Client: Which surface of the target does the binder cover?

Consultant: A largely helical face of a bacterial ferritin-like domain-containing protein, rich in acidic side chains with some nonpolar ones among them, plus part of its C-terminal tail.

Client: The target sequence is: MKANNSLSPEELSSKLGKLFEEELKDIYWAEKALTSALPKMISKATSAELVQALEDHLAETEEQISRVEQVFQLLGKDPSAKKCEAMAGLIKEAEELMEESDEGVMRDAAIISAAQKVEHYEIASYGTLRSFAQTLGLEEAVSILDLTLEEEKNADLTLTEVAVTAVNLEAAGENEE

The starting minibinder, 68 residues long, is: QRRDRSGLTVAERLQLKLTRRARRQGREGARFLRLQERYRRTGSIDDLIAAKAALFALAAAIQREARQ

This is the structural model for those sequences.
């Protein structure tokens, strides 16, 4: 260590590189866990729009796993997963809420609530990963991570649109048209 | 992503439906459309949050009109 506890640029890059890799392992685990959780949410959903939004997101999540593997390849590393306790907790809460909610609009609201919490965890995670990659000068990784971040932000907005249309347009009688 | 007979994803269909409804809802509708377009252009978290807040305000305005 340096006498004044500061880190050289090379030492800082190496430590940030390790943090980047650890967070990549975390989101890799989280994405794979989500591919197992999404089918259950789909099977419990009632609104056709919610079902389709979740199915579209499942397909996106499979592609996002592949992108995380590409980022590992850019680091010269084999993909490796590290259990993401945050995502495991979010999935557990989603399952409990779905079991406790009556089938129909109430369960759909529960699913949307749980799914949006997942999206915001992913937005935070991919935003952080993109920032680390940018600081590390890993420009191709930045492009890959940014594409996923945009997809997660768009998925979050879509879920809000499902929630609003299911409540608002039904109340106004416009869903029947 | 899956597409229906019109060639649209569910997200695109929802957006069309909301756009048509927003155009009929005065200030809340206009605000939502402006903030959504800003979010599309910037991609920023702040603009996402603002667009979602405007969407909830639009929803409330529609619900108030339906109760009258």
């Amino acid at each position: 260590m340096k006498a004044n506890n500061s880190l050289s640029p090379e030492e800082l890059s190496s430590k940030l590189g390790k943090l980047f890799e650890e967070e990549l392992k975390d989101i890799y685990w989280a994405e794979k866990a989500l591919t197992s959780a999404l089918p259950k949410m789909i099977s419990k959903a009632t609104s056709a729009e919610l079902v389709q939004a979740l199915e579209d997101h499942l397909a996106e999540t499979e592609e996002q796993i592949s992108r995380v593997e590409q980022v590992f390849q850019l680091l010269g590393k084999d993909p490796s997963a590290k259990k993401c306790e945050a995502m495991a907790g979010l999935i557990k809460e989603a399952e409990e809420l779905m079991e406790e909610s009556d089938e129909g609009v109430m369960r759909d609201a529960a699913i949307i609530s749980a799914a949006q919490k997942v999206e915001h965890y992913e937005i935070a995670s991919y935003g952080t990963l993109r920032s680390f990659a940018q600081t590390l000068g890993l420009e191709e990784a930045v492009s890959i991570l940014d594409l996923t971040l945009e997809e997660e932000k768009n998925a979050d907005l879509t879920l809000t649109e499902v929630a609003v249309t299911a409540v608002n347009l039904e109340a106004a009688g416009e869903n029947e048209e | 992503q899956r597409r229906d007979r019109s060639g649209l994803t569910v997200a695109e269909r929802l957006q069309l439906k909301l756009t048509r409804r927003a155009r009929r809802q005065g200030r809340e509708g206009a605000r939502f459309l402006r903030l959504q377009e800003r979010y599309r252009r910037t991609g920023s978290i702040d603009d996402l949050i603002a667009a979602k807040a405007a969407l909830f305000a639009l929803a409330a305005a529609i619900q108030r009109e339906a109760r009258q």

What are your answers based on?

Consultant: Every structure is predicted, and every outcome comes from comparing computed interfaces, not from measurement.

Client: What does the mutation L18K do? Leu18, in the binder's first helix, rests on the target's Glu161 and Thr165.

Consultant: The variant is predicted to bind far more weakly than the starting design, our incumbent. No reliable pose emerges. Despite the nearby glutamate, this spot probably needs nonpolar packing more than a positive charge.

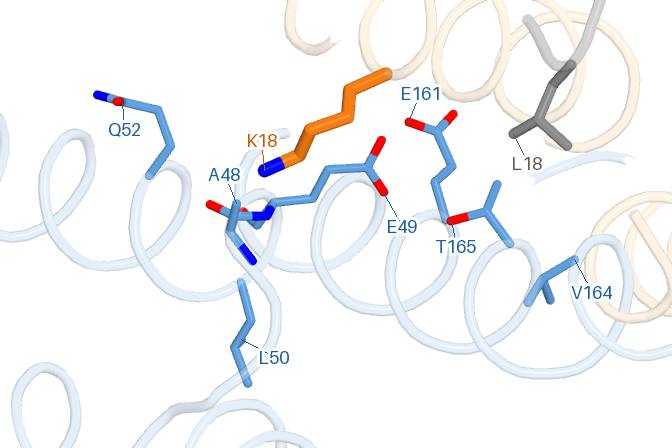
L18K laid onto the earlier pose near target Glu161 and Thr165, with the old side chain gray, the new one orange and target residues blue. Each close-up shows one of several predicted models, with close polar atoms joined by dashes; only those that persist from model to model count as bonds in the text.

Client: And L55R? Leu55, in the binder's third helix, touches target Thr160, Glu161 and Val164.

Consultant: It comes out far behind in the prediction, with no dependable placement on the target. Arginine's charged tip is presumably a poor partner for the methyl groups of threonine and valine.

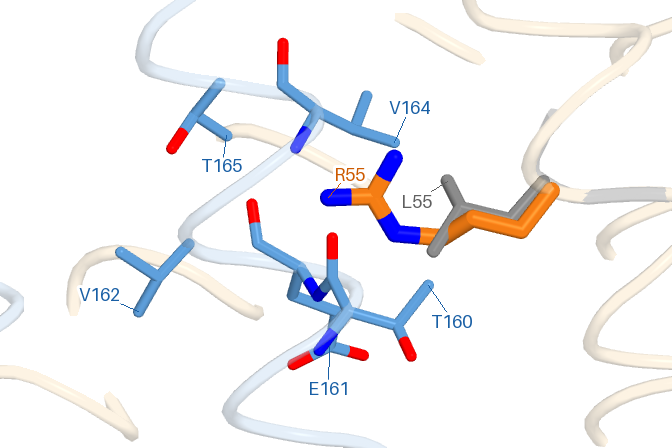
L55R overlaid on the earlier pose, beside target Thr160, Glu161 and Val164.

Client: What about L14K? The binder's Leu14, in the first helix, lies against target Glu49 and Thr165.

Consultant: The calculation strongly disfavors it and leaves the pose uncertain. Leucine spans two target helices here, and lysine may pay heavily to shed water between them.

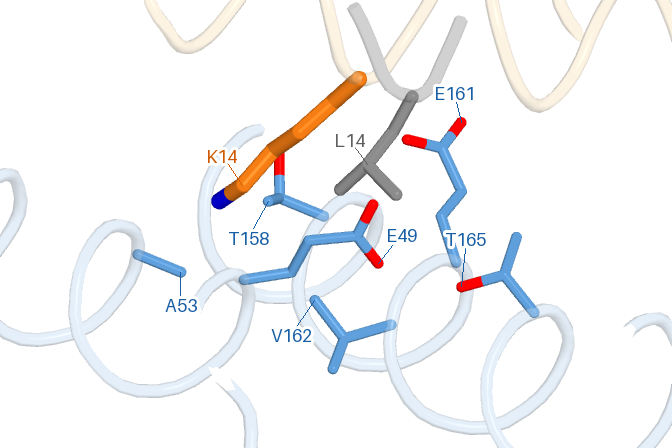
L14K on the earlier pose, with target Glu49, Glu161 and Thr165.

Client: Y39A changes the binder's second helix, where Tyr39 hydrogen-bonds to target Asn154 and leans on Leu157. How does it fare?

Consultant: Predicted binding is much weaker, and no trustworthy complex forms. Alanine has neither ring nor hydroxyl, so it probably forfeits both interactions.

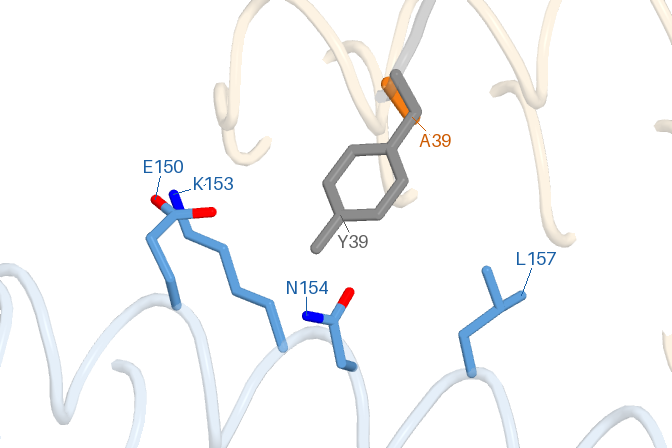
Y39A with target Asn154 and Leu157.

Client: And K52R? Binder Lys52, in the third helix, hydrogen-bonds to target His120, forms a salt bridge with Asp156 and touches Thr160.

Consultant: This variant falls far behind in the prediction. Its placement is unresolved, but since the charge is preserved, arginine's broader end group may be what fits badly.

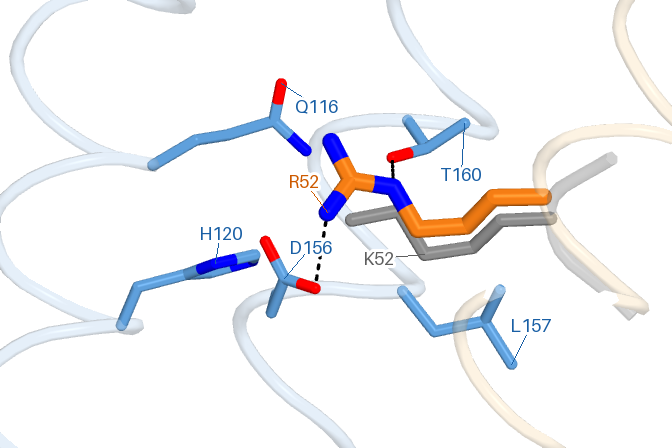
K52R among target His120, Asp156 and Thr160.

Client: What happens with V10L? Val10, in the binder's first helix, sits on target Glu49, Gln52 and Ala53.

Consultant: It is predicted to bind more tightly and becomes the incumbent. Leucine meets the same residues, perhaps filling the space better. Binder Leu14 trades target Glu49 for Glu161, while binder Gln1 and Arg2 lose contacts with target Asp56.

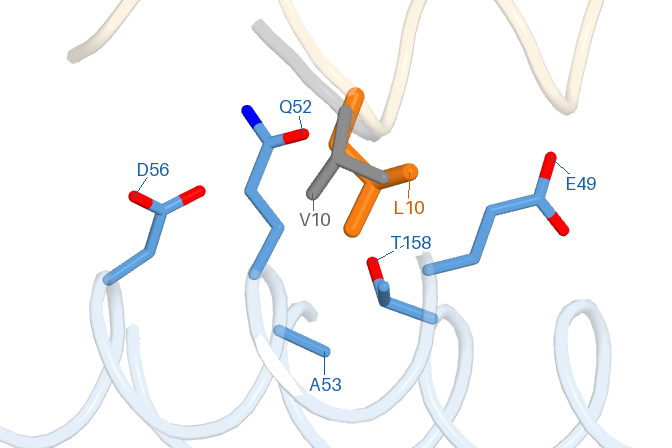
V10L against target Glu49, Gln52 and Ala53.

Client: How about A60E? Ala60, in the binder's third helix, has no lasting target contact.

Consultant: The prediction is essentially unchanged, so the incumbent stays. Glutamate finds no partner either, which probably explains the indifference.

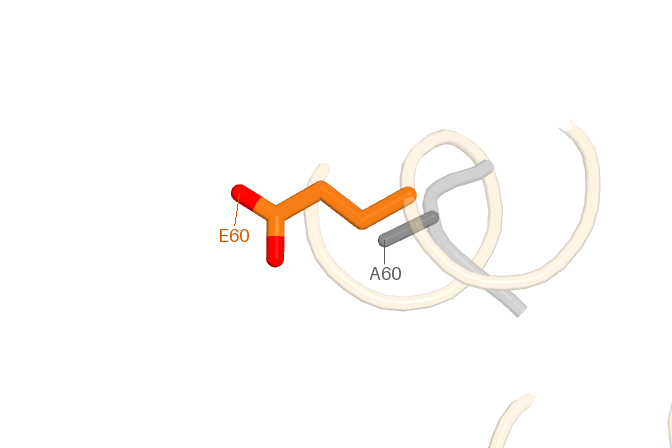
A60E, with no target residue near enough to draw.

Client: And Y39A on the design carrying V10L, again replacing the tyrosine that meets target Asn154 and Leu157?

Consultant: It is again heavily disfavored by the calculation, without a credible pose. The binder's Leu10 apparently cannot make up for the missing tyrosine.

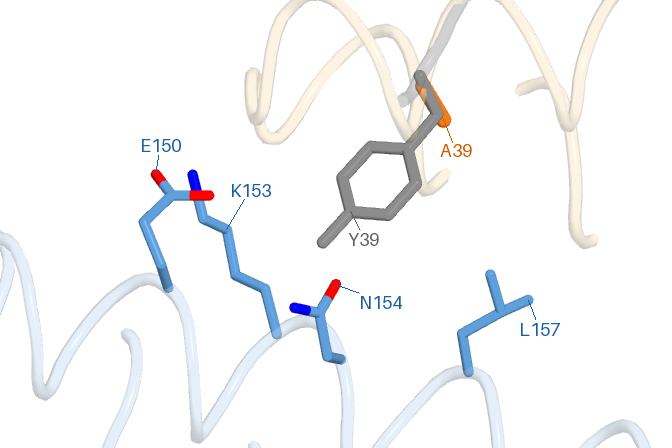
Y39A superimposed on the earlier pose, near target Asn154 and Leu157.

Client: What of A51L? Ala51, in the binder's third helix, makes no steady contact with the target.

Consultant: The variant comes out far ahead in the prediction and takes over as incumbent. Leucine reaches target Leu157, probably extending the nonpolar cluster that binder Tyr39 and Leu48 form around it. That seems to outweigh the contacts that binder Gln36 and Leu55 lose with target Glu161.

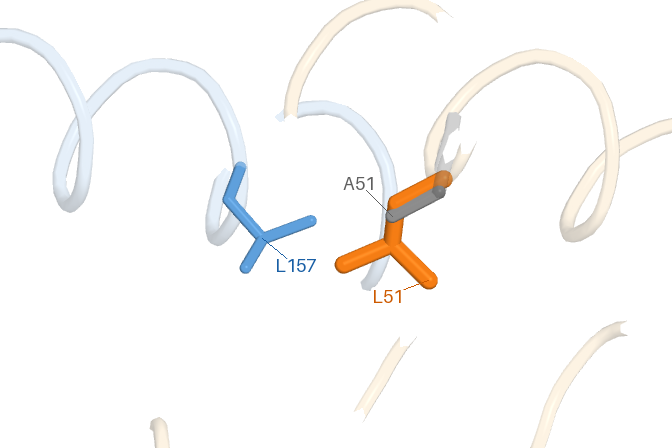
A51L beside target Leu157.

Client: And F32Y+Q36R+F56Y? In the incumbent, second-helix Phe32 and Gln36 have no stable target contacts, while third-helix Phe56 lies on target Thr160 and Val164.

Consultant: The calculation favors it, and all three mutations carry forward. Binder Tyr32 and Arg36 remain without steady partners, and Tyr56 keeps only target Thr160. Elsewhere, binder Leu14 regains target Glu49, and binder Gln63 picks up target Val167. A small shift in seating may help, but no single mutation can be credited.

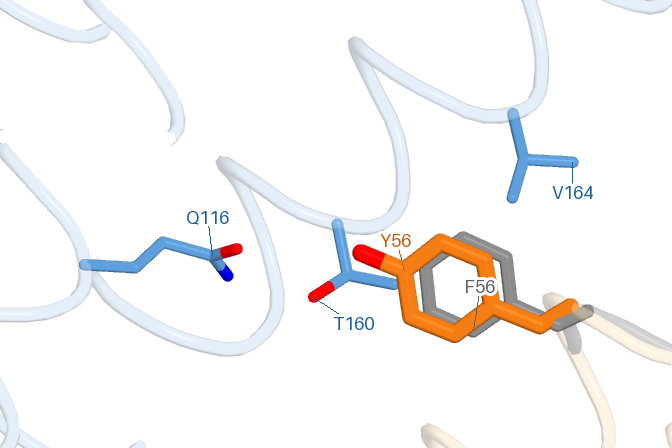
F56Y near target Gln116, Thr160 and Val164.

Client: What does R2H do? Arg2, in the binder's opening loop, touches target Gln52 and forms salt bridges with Glu55 and Asp56.

Consultant: It comes out about level in the prediction and is not kept. Histidine only grazes target Gln52 and Asp56, suggesting that those salt bridges add little, perhaps because water competes for them.

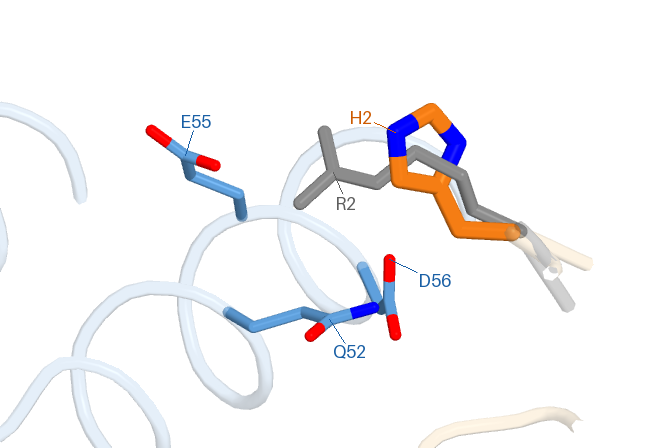
R2H with target Gln52, Glu55 and Asp56.

Client: And K52Q, replacing the binder lysine that engages target His120, Asp156 and Thr160?

Consultant: Predicted binding hardly changes, and lysine stays. Glutamine gives up the salt bridge and the bond to target His120, but hydrogen-bonds to Asp156 and Thr160. Taken with K52R, made on an earlier incumbent, this suggests that a slim hydrogen-bond donor matters more than charge.

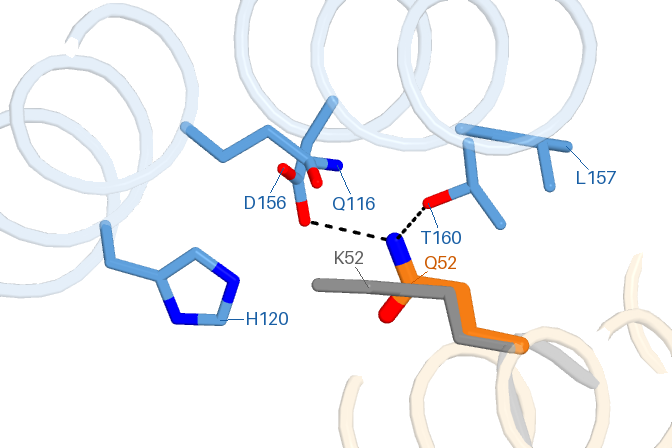
K52Q alongside target His120, Asp156 and Thr160.

Client: How does A11S+L55K+A66L fare? Binder Ala11, in the first helix, brushes target Thr158 and Glu161. In the third, Leu55 now rests on target Thr160 and Val164, and binder Ala66 on target Ala171.

Consultant: It is predicted to bind far more weakly, so none is retained. Binder Ser11 still only skims the target, and Leu66 has no stable contact. Binder Lys55 keeps target Thr160 and gains a salt bridge with Glu161, but loses Val164. Other contacts shift too, with binder Arg13 and Gln15 losing hydrogen bonds. The L55R result makes L55K a plausible cause, though this variant does not isolate it.

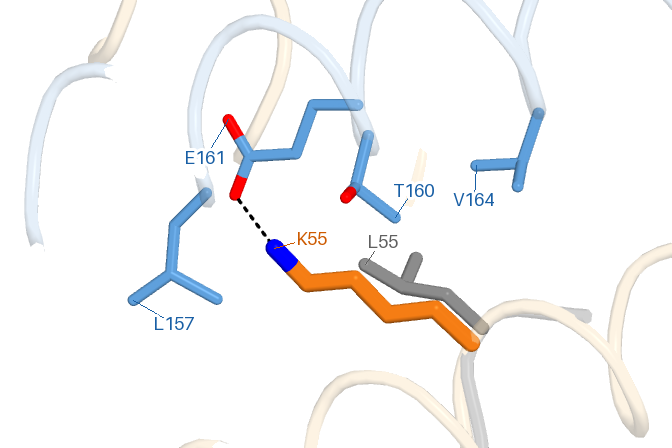
L55K near target Thr160, Glu161 and Val164.

Client: What about L14H? Binder Leu14 currently nestles against target Glu49, Glu161 and Thr165.

Consultant: The prediction puts it far behind the incumbent. Histidine keeps those neighbors, adds target Val162 and hydrogen-bonds to Glu49 and Thr165, while binder Gln63 loses target Val167. The contacts alone hardly explain the drop. As with lysine here, burying a polar group may cost more than it returns.

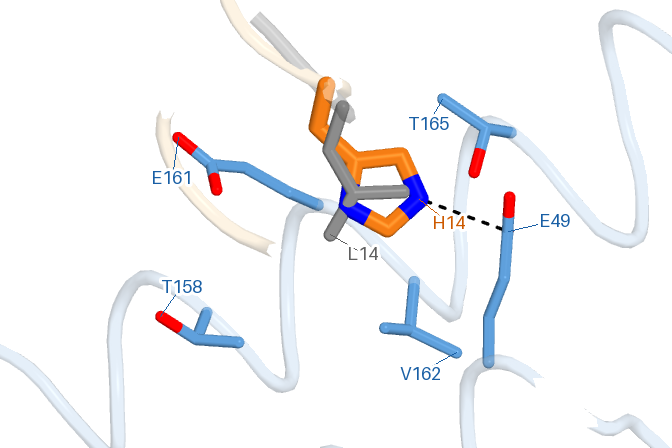
L14H amid target Glu49, Glu161, Val162 and Thr165.

Client: And R24F? Arg24, in the binder's first helix, forms a salt bridge with Glu174 in the target's tail.

Consultant: The calculation shows no clear preference, so arginine remains. Phenylalanine makes no lasting contact, which suggests that this bridge to a possibly mobile tail is dispensable.

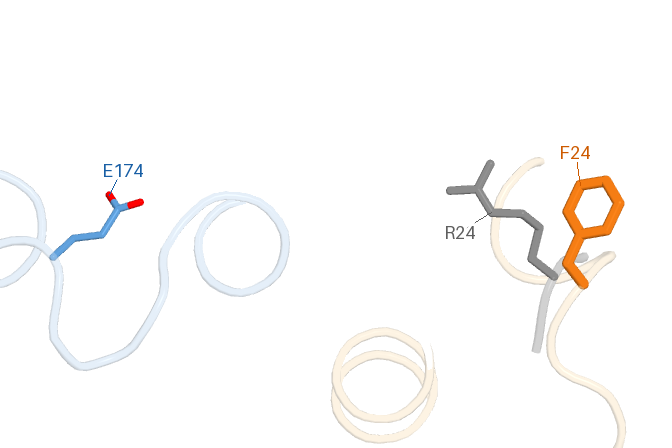
R24F with target Glu174.

Client: Which design is best overall?

Consultant: The one carrying V10L+F32Y+Q36R+A51L+F56Y, which is predicted to bind far more tightly than the start, with a confidently modelled interface. Its sequence is: QRRDRSGLTLAERLQLKLTRRARRQGREGARYLRLRERYRRTGSIDDLIALKAALYALAAAIQREARQ

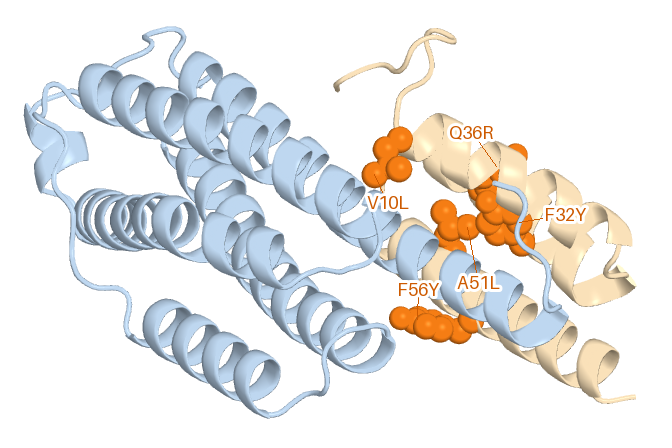
The whole final complex, with the target pale blue, the binder pale orange and side chains that differ from the start as orange spheres.

Client: So what does this target want from a binder?

Consultant: Although the surface is acidic, the predictions favor leucines at key binder positions: 10 against target Glu49, Gln52 and Ala53, 14 and 18 around target Thr165, 51 on target Leu157, and 55 over target Thr160 and Val164. They also favor keeping binder Tyr39, which both packs and hydrogen-bonds, and a slender donor, lysine or glutamine, at binder position 52. F32Y+Q36R+F56Y is supported only as a set.

The binder's salt bridges from Arg2 and Arg24 each appear optional, and position 60 tolerates glutamate. The predictions argue against alanine at 39, arginine at 52, and charged or polar replacements for the leucines at 14, 18 and 55, even with a target glutamate within reach.